Side-chain swaps in an antibody Fv directed at FeoA

The Fv covers a largely hydrophobic face of strands, edged by loops and part of a helix, on the ferrous iron uptake system component FeoA from Cyclobacteriaceae. All structures and changes in binding described here are computed, and none has been checked by experiment.

Target sequence: MTADQLKISHSAIIEDLIDSPLKVNLMELGFLPGKKITLQFKAPSNGPLAFLIENTLLALRKQEAALLQVKIIS

Starting Fv: VH: QITLKESGPTLVKPTQTLTLTCTFSGFSLSTPEIIPSWIRQPPGKALEWLASIFGNDNKLNNPSLKSRLTVTKDTSKNQVVLTMTNMDPVDTATYYCARLLFDYLPFPTIDIWGQGTLVTVSS VL: DIQMTQSPSSLSTSVGDRVTITCRASQDIRNRLAWYQQKPGKAPKLLIYAASSLESGVASRFSGSGSGTDFTFTISSLQPEDVATYFCQQNKNLPLTFGQGTKLEIK

Predicted complex (target, then binder):
Amino acid sequence: MTADQLKISHSAIIEDLIDSPLKVNLMELGFLPGKKITLQFKAPSNGPLAFLIENTLLALRKQEAALLQVKIIS
Amino acid sequence: QITLKESGPTLVKPTQTLTLTCTFSGFSLSTPEIIPSWIRQPPGKALEWLASIFGNDNKLNNPSLKSRLTVTKDTSKNQVVLTMTNMDPVDTATYYCARLLFDYLPFPTIDIWGQGTLVTVSS
Amino acid sequence: DIQMTQSPSSLSTSVGDRVTITCRASQDIRNRLAWYQQKPGKAPKLLIYAASSLESGVASRFSGSGSGTDFTFTISSLQPEDVATYFCQQNKNLPLTFGQGTKLEIK
């Protein structure tokens, strides 16, 4: 599944990033395979998603979060 | 115009619980991108982030104070409440509420602060 | 925790002078730095976010630069209304941390 599909307060491990022009930018922000992310908040509709990853609070657009392939852990 | 105002006691005795209220005006706390936050400044020291609360009531606390802090939100009153237990003289500080906004993509930013309220902890 | 070291702690200079304040992070924070102005008895005000981006409604004499660990805040020509304390804040990692502030005065 992809990170935009996470439920609020649920955590997942990033398995891979989907190939895209944004892949390098997402990796530079810290979205790397093996990293744990937690969805803190999801704005309605196509609003941004706030993730916590290794003490970093980051907000992504839905289409950006959809580029992160994840496995739910809680 | 958007304003944040802290209210609560200005003098607290050691071991007591501090309760501070932040009242938001000019926008609604139901706005999903807003993350109300509490920050304090002890006299002569740097500002210290205490806690933040998301629109869904998820919370982030400063680990150094985690067991002492509770943050709650009442959207019907447009208020956020900080509760801090077991106050000590070292907790004497000016307490600010602030708006952390994640419209500043990809890094949420504090864009608006309250004026702060001085809380003195002494016998 | 990321420590923010701000310099100088105080500064006294003349109207029209260029003012420079620096902020150093204890580790790489890329551009995840903001600058705030706080006048006596007033709420802090956001001036600059993302190290160099000017907040809407902020005068163009204020600017910021830097990335990584070393950041600079500049007032190109000091005005009387710029008397305030200025502080930096990193938003790379929780806990959010702040510089100790620079008190700016006019001679």
């Amino acid at each position: 599944m992809t990170a935009d599909q996470l439920k609020i307060s649920h955590s997942a491990i990033i398995e891979d990033l989907i190939d895209s022009p944004l892949k390098v930018n997402l990796m530079e922000l810290g979205f790397l395979p093996g990293k744990k992310i937690t969805l803190q908040f999801k704005a309605p509709s196509n609003g941004p998603l706030a993730f916590l990853i290794e003490n970093t609070l980051l907000a992504l657009r839905k289409q950006e979060a959809a580029l992160l392939q994840v496995k739910i852990i809680s | 115009q958007i304003t944040l105002k802290e209210s609560g006691p200005t003098l607290v005795k050691p071991t007591q619980t501090l309760t501070l209220t932040c009242t938001f005006s000019g926008f609604s706390l139901s706005t999903p991108e807003i993350i109300p936050s509490w920050i304090r400044q002890p006299p002569g020291k740097a500002l210290e982030w205490l806690a933040s609360i998301f629109g869904n009531d998820n919370k982030l606390n400063n680990p150094s104070l985690k067991s002492r802090l509770t943050v709650t939100k009442d959207t019907s009153k447009n208020q956020v409440v900080l509760t801090m237990t077991n106050m000590d003289p070292v907790d004497t500080a000016t307490y600010y509420c602030a708006r952390l906004l994640f419209d500043y993509l990809p890094f949420p930013t504090i864009d608006i602060w309250g004026q702060g309220t001085l809380v003195t902890v002494s016998s | 925790d990321i420590q923010m070291t701000q310099s100088p702690s105080s500064l006294s200079t003349s109207v029209g002078d260029r003012v420079t304040i620096t902020c150093r992070a204890s580790q790489d924070i890329r551009n995840r730095l903001a600058w705030y102005q706080q006048k006596p008895g007033k709420a802090p005000k956001l001036l600059i976010y993302a190290a160099s981006s000017l907040e809407s409604g902020v005068a163009s004499r204020f600017s910021g630069s830097g990335s990584g660990t070393d950041f600079t805040f500049t007032i190109s020509s000091l005005q009387p209304e710029d008397v305030a304390t200025y502080f930096c804040q990193q938003n790379k990692n929780l806990p959010l941390t702040f510089g100790q502030g620079t008190k700016l005065e006019i001679k």

Numbering runs sequentially along each chain, without an antibody scheme. Binder residues are marked heavy-chain or light-chain, and unmarked residues belong to FeoA. Each mutant is made from the parent sequence, the best design up to that point.

(1) Swapping heavy-chain phenylalanine 107 to glutamine and light-chain leucine 94 to threonine is predicted to reduce affinity. In the parent sequence, the phenylalanine rests against Leu29 and Leu58, and the leucine shares a backbone hydrogen bond with Asn55. The mutant cannot be placed reliably on the target, so its contacts are unknown. Neither swap is kept.

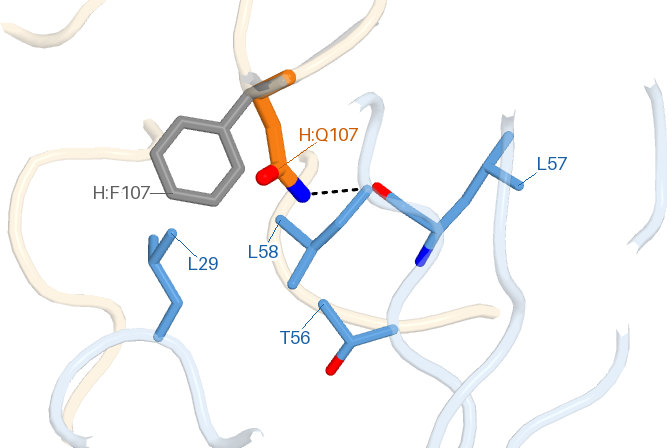
Heavy-chain phenylalanine 107 to glutamine near Leu29 and Leu58, with the old side chain gray, the new one orange and target residues blue. Throughout, dashed lines are the polar contacts of just the one model drawn; the text counts only contacts that most of the models share.

(2) After swaps of heavy-chain isoleucine 35 to leucine and heavy-chain phenylalanine 54 to valine, the binder is expected to bind tighter. The leucine grazes Phe41 as well as Leu57, while the valine keeps Gln40 and Phe41 but releases Leu57. Heavy-chain Phe102 now reaches Leu57 and Leu58, and heavy-chain Phe107 reaches Thr56. Removing the ring may let CDR-H3 settle closer, outweighing a hydrogen bond lost between heavy-chain Asn56 and Gln40. Both swaps carry forward.

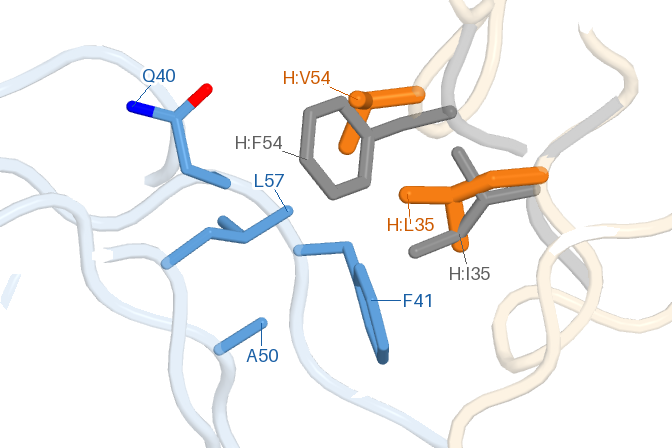
Heavy-chain phenylalanine 54 to valine and isoleucine 35 to leucine, beside Gln40, Phe41 and Leu57.

(3) With heavy-chain valine 54 to phenylalanine, light-chain asparagine 93 to glutamine and light-chain leucine 94 to glutamine, the modelled interaction loses much of its strength. The restored ring regains Leu57, and the recent CDR-H3 contacts with Leu58 and Thr56 disappear. Thr56 also loses hydrogen bonds from light-chain positions 92 and 93. Either chain could be responsible, and the parent sequence stands.

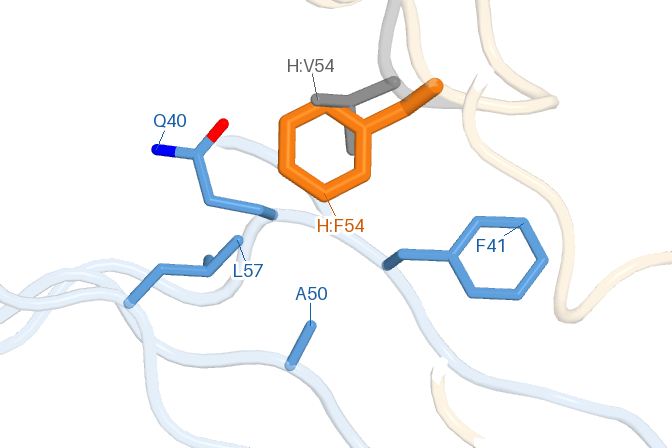
Heavy-chain valine 54 to phenylalanine, beside Gln40, Phe41 and Leu57.

(4) Consider heavy-chain leucine 101 to serine with heavy-chain phenylalanine 107 to tryptophan, which together improve predicted binding. Neither the leucine nor the serine has a lasting target contact. The tryptophan meets the same Leu29, Thr56 and Leu58, perhaps covering them more fully, and heavy-chain Leu35 closes onto Phe41. The two contributions cannot be separated, and both swaps are kept.

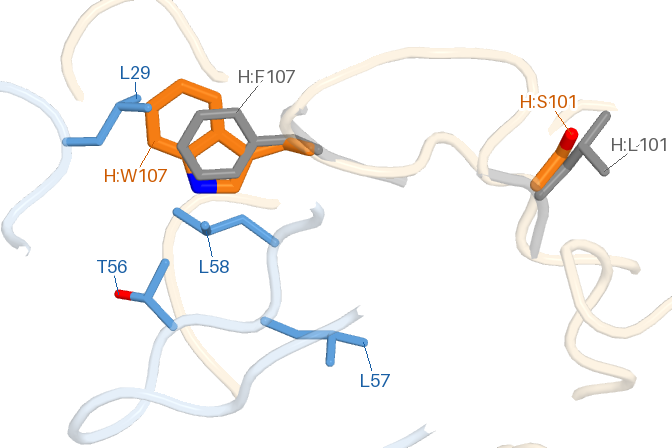
Heavy-chain phenylalanine 107 to tryptophan and leucine 101 to serine, with Leu29, Thr56 and Leu58.

(5) Swapping heavy-chain glutamate 33 to glutamine and heavy-chain proline 108 to glutamate is predicted to reduce affinity sharply. The first swap trades Ala43 for Phe41, the second nearly abandons Leu57, and heavy-chain Trp107 loses Leu29. A flexible, charged residue is plausibly a poor replacement for proline against a leucine. The mutant is set aside.

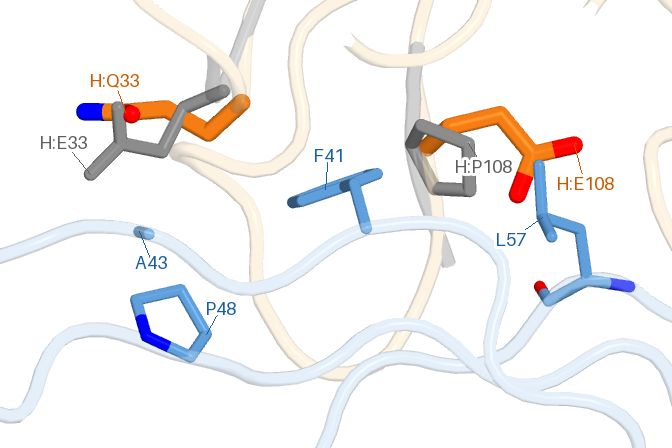
Heavy-chain glutamate 33 to glutamine and proline 108 to glutamate, with Phe41, Ala43 and Leu57.

(6) After swaps of heavy-chain tryptophan 107 to glutamine and light-chain asparagine 93 to aspartate, the binder is expected to bind about as before. The aspartate, shaped like asparagine, keeps the Asn55 contact and the Thr56 hydrogen bond. The glutamine holds Leu58 but loses Leu29 and Thr56, and the contacts do not explain why this costs so little. The parent sequence is retained.

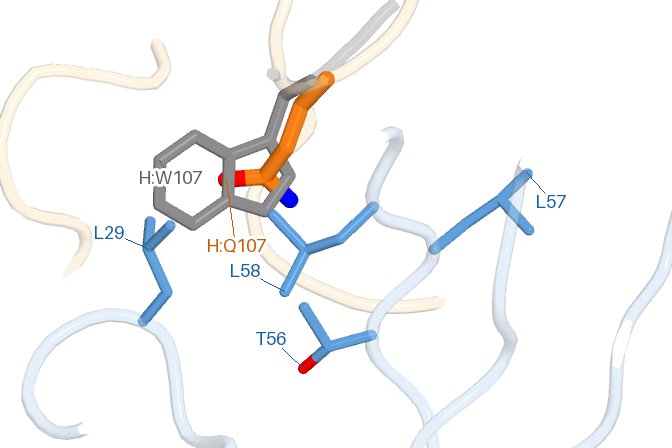
Heavy-chain tryptophan 107 to glutamine, near Leu29, Thr56 and Leu58.

(7) With heavy-chain glycine 55 to leucine and light-chain arginine 30 to phenylalanine, the computed interaction loses strength. The leucine, like the glycine, finds no steady partner. The arginine donates a hydrogen bond to the Glu28 backbone, whereas phenylalanine has no side-chain donor and only brushes that residue, which may account for the decline. Both swaps are dropped.

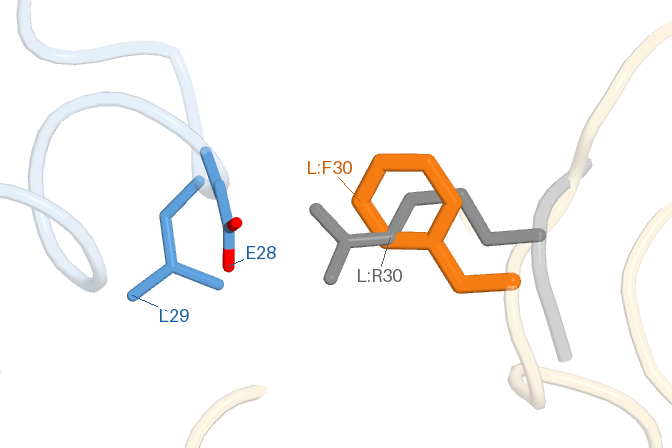
Light-chain arginine 30 to phenylalanine, near Glu28 and Leu29.

(8) Consider heavy-chain tryptophan 107 to phenylalanine with light-chain asparagine 93 to glutamine, which leave predicted binding roughly unchanged. The smaller ring still meets Leu29, Thr56 and Leu58, and the glutamine stays against Asn55 but loses the Thr56 hydrogen bond. Neither that bond nor the larger ring appears essential. The parent sequence stays.

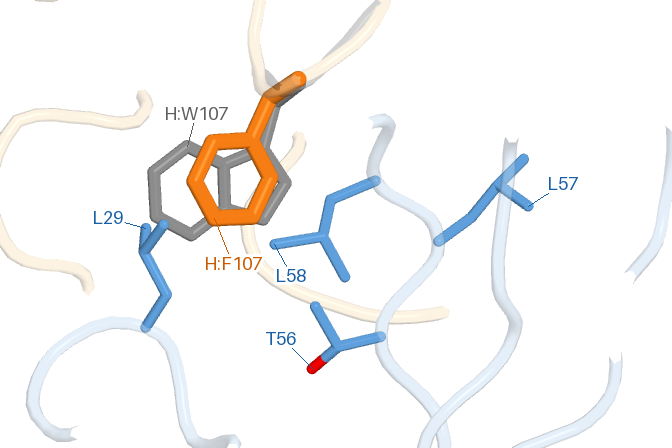
Heavy-chain tryptophan 107 to phenylalanine, near Leu29, Thr56 and Leu58.

(9) Swapping heavy-chain leucine 60 to valine and heavy-chain proline 108 to valine is predicted to reduce affinity greatly. Both original residues lie against Leu57, and neither valine does. The binder shifts, bringing the first valine to Phe41 and leaving the second at the fringe of Ala50 and Ala59. This suggests that holding Leu57 helps set the pose. Neither swap is kept.

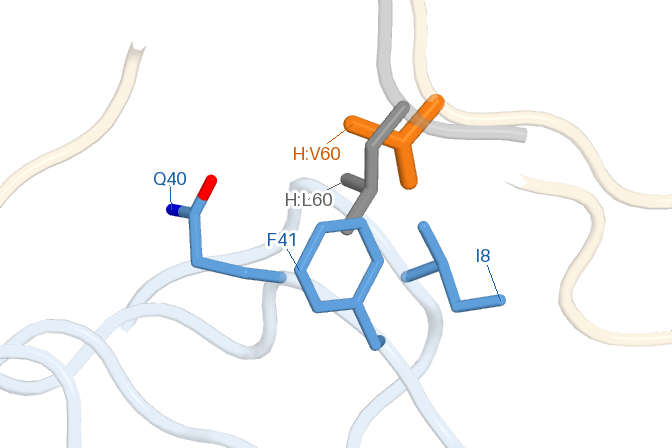
Heavy-chain leucine 60 to valine near Ile8, Gln40 and Phe41, with the old binder laid onto the new pose.

(10) After swaps of heavy-chain proline 32 to threonine, heavy-chain glycine 55 to alanine and light-chain asparagine 91 to aspartate, the binder is expected to bind tighter. The threonine only skims the proline's partners, Phe41 and Pro44, and light-chain position 91 still has no steady contact. The alanine adds a nonpolar contact with Ile8. Heavy-chain Leu105 gains Ala59 and Arg61, while heavy-chain Phe102 gives up Leu57, Leu58 and Ala59. These mixed changes point to no single cause, and all three swaps carry forward.

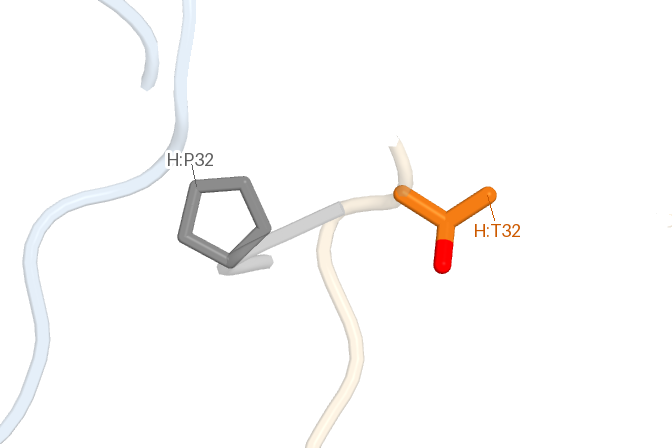
Heavy-chain proline 32 to threonine, with the old binder laid onto the new pose and no target residue near enough to draw.

(11) With heavy-chain swaps of serine 30 to threonine, glutamate 33 to isoleucine and leucine 105 to serine, the modelled interaction roughly keeps its strength. The threonine remains marginal to Pro44, and the isoleucine keeps Pro48 while trading Ala43 for Phe41. The short new serine forfeits most of the leucine's packing against Pro48, Ala59 and Arg61, but heavy-chain Phe102 returns to Leu57, Leu58 and Ala59, possibly compensating. The parent sequence is retained.

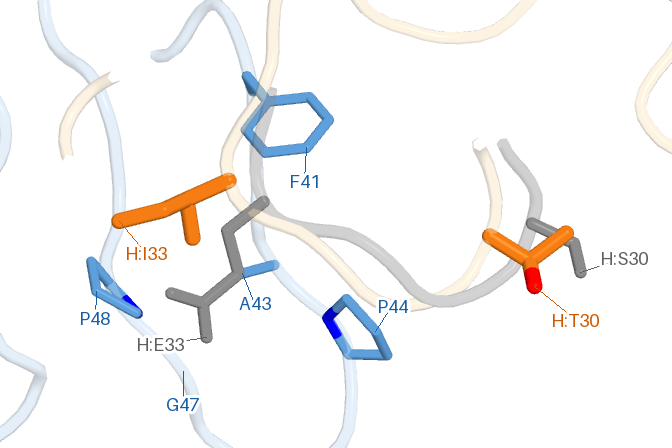
Heavy-chain glutamate 33 to isoleucine and serine 30 to threonine, with Phe41, Ala43, Pro44 and Pro48.

(12) Consider heavy-chain alanine 55 to isoleucine with heavy-chain tryptophan 107 to leucine, which worsen predicted binding severely. The isoleucine keeps Ile8, but the leucine loses Leu29, Thr56 and Leu58. Because glutamine is tolerated there in mutant 6, losing the ring seems an incomplete explanation. Losing Leu58 as well, or adding bulk beside Ile8, may matter. Both swaps are dropped.

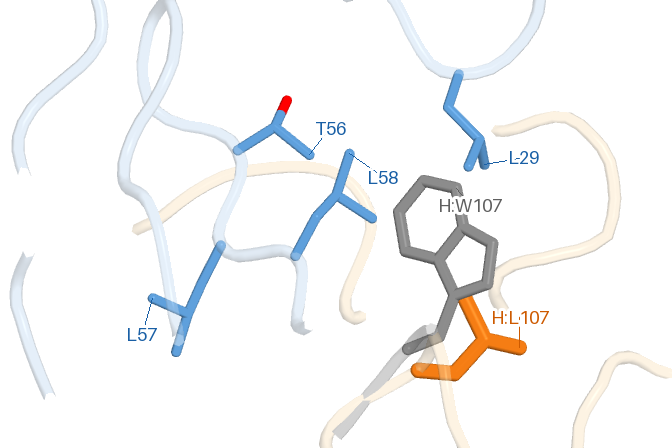
Heavy-chain tryptophan 107 to leucine, near Leu29, Thr56 and Leu58.

(13) Swapping light-chain asparagine 93 to glycine and light-chain leucine 94 to tryptophan is predicted to reduce affinity steeply. The glycine loses the Thr56 hydrogen bond and most contact with Asn55. The tryptophan keeps the backbone bond to Asn55 and reaches Leu57, which heavy-chain Leu60 vacates. A looser loop or crowding by the ring could contribute. The parent sequence stands.

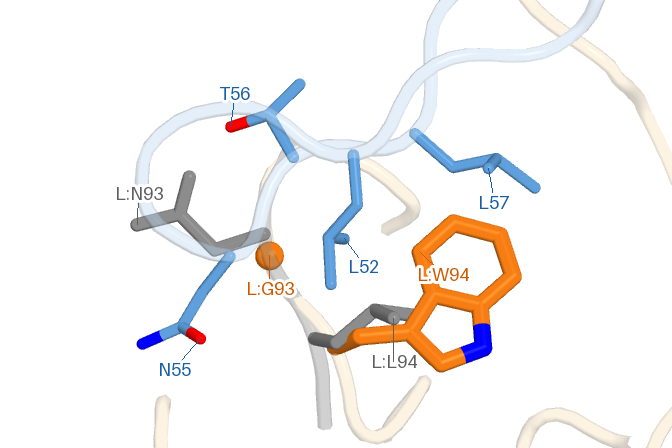
Light-chain leucine 94 to tryptophan and asparagine 93 to glycine, beside Asn55, Thr56 and Leu57.

(14) After swaps of heavy-chain proline 106 to tyrosine and heavy-chain tryptophan 107 to isoleucine, the binder is expected to bind more loosely. The tyrosine preserves the Leu29 contact and the backbone bond to Ala59, reaches Leu60, and adds hydrogen bonds to Asn25 and Glu64. However, the isoleucine only grazes Leu58, and heavy-chain Leu105 loses Pro48, Ala59 and Arg61. The new bonds apparently do not repay the lost packing, and neither swap is kept.

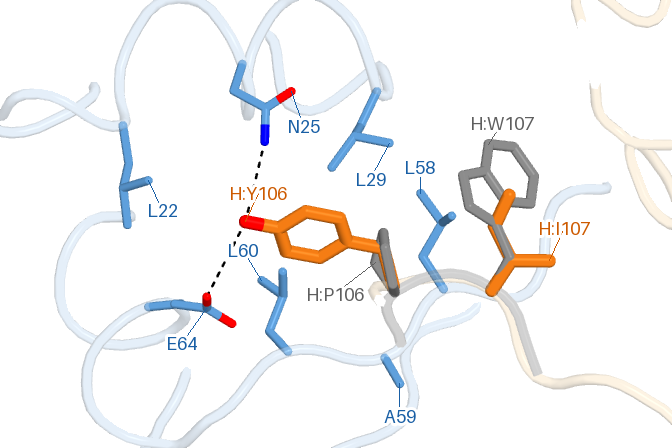
Heavy-chain proline 106 to tyrosine and tryptophan 107 to isoleucine, with Asn25, Leu29, Leu58 and Glu64.

(15) With heavy-chain glutamate 33 to glutamine, heavy-chain proline 106 to asparagine and light-chain leucine 94 to aspartate, the computed interaction becomes far weaker. In the parent sequence, the glutamate lies against Ala43 and Pro48, while the proline and leucine form backbone bonds with Ala59 and Asn55, respectively. No dependable structure of the mutant complex emerges, so contacts cannot identify the cause. The mutant is set aside.

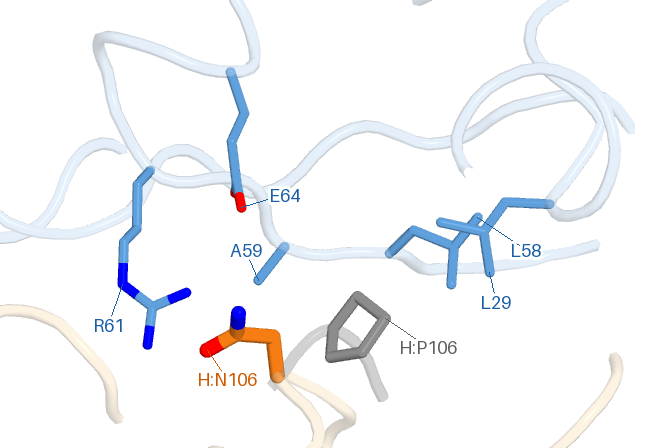
Heavy-chain proline 106 to asparagine near Leu29, Leu58 and Ala59, with the mutant laid onto the earlier pose.

The best design is mutant 10, which has a confidently modelled interface and is predicted to bind far better than the starting Fv. It carries heavy-chain Thr32, Leu35, Val54, Ala55, Ser101 and Trp107, together with light-chain Asp91.

Final Fv: VH: QITLKESGPTLVKPTQTLTLTCTFSGFSLSTTEILPSWIRQPPGKALEWLASIVANDNKLNNPSLKSRLTVTKDTSKNQVVLTMTNMDPVDTATYYCARLSFDYLPWPTIDIWGQGTLVTVSS VL: DIQMTQSPSSLSTSVGDRVTITCRASQDIRNRLAWYQQKPGKAPKLLIYAASSLESGVASRFSGSGSGTDFTFTISSLQPEDVATYFCQQDKNLPLTFGQGTKLEIK

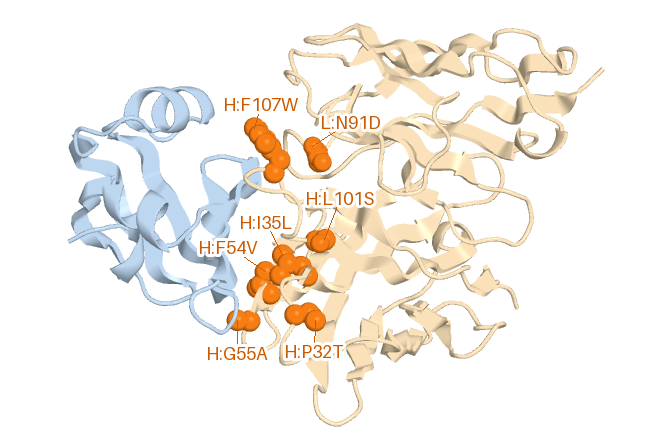
The final complex, with the target pale blue, the binder pale orange and side chains that differ from the start as orange spheres.

The predictions favor nonpolar cover over Leu29 and the strand from Thr56 to Ala59, flanked by backbone hydrogen bonds from light-chain Leu94 and heavy-chain Pro106. Heavy-chain Pro108 and heavy-chain Leu60 hold Leu57, and an aromatic residue at heavy-chain 107 spans Leu29 and Leu58, although glutamine is tolerated in one pairing. Modest nonpolar side chains at heavy-chain 35, 54 and 55 suit Phe41, Gln40 and Ile8, while a hydrogen-bond donor at light-chain 30 suits the Glu28 backbone. Light-chain 93 can accept aspartate or glutamine. Although every swap is tested alongside others, the predictions argue against replacing light-chain Leu94 or heavy-chain prolines 106 and 108, and against branched aliphatic residues at heavy-chain 107.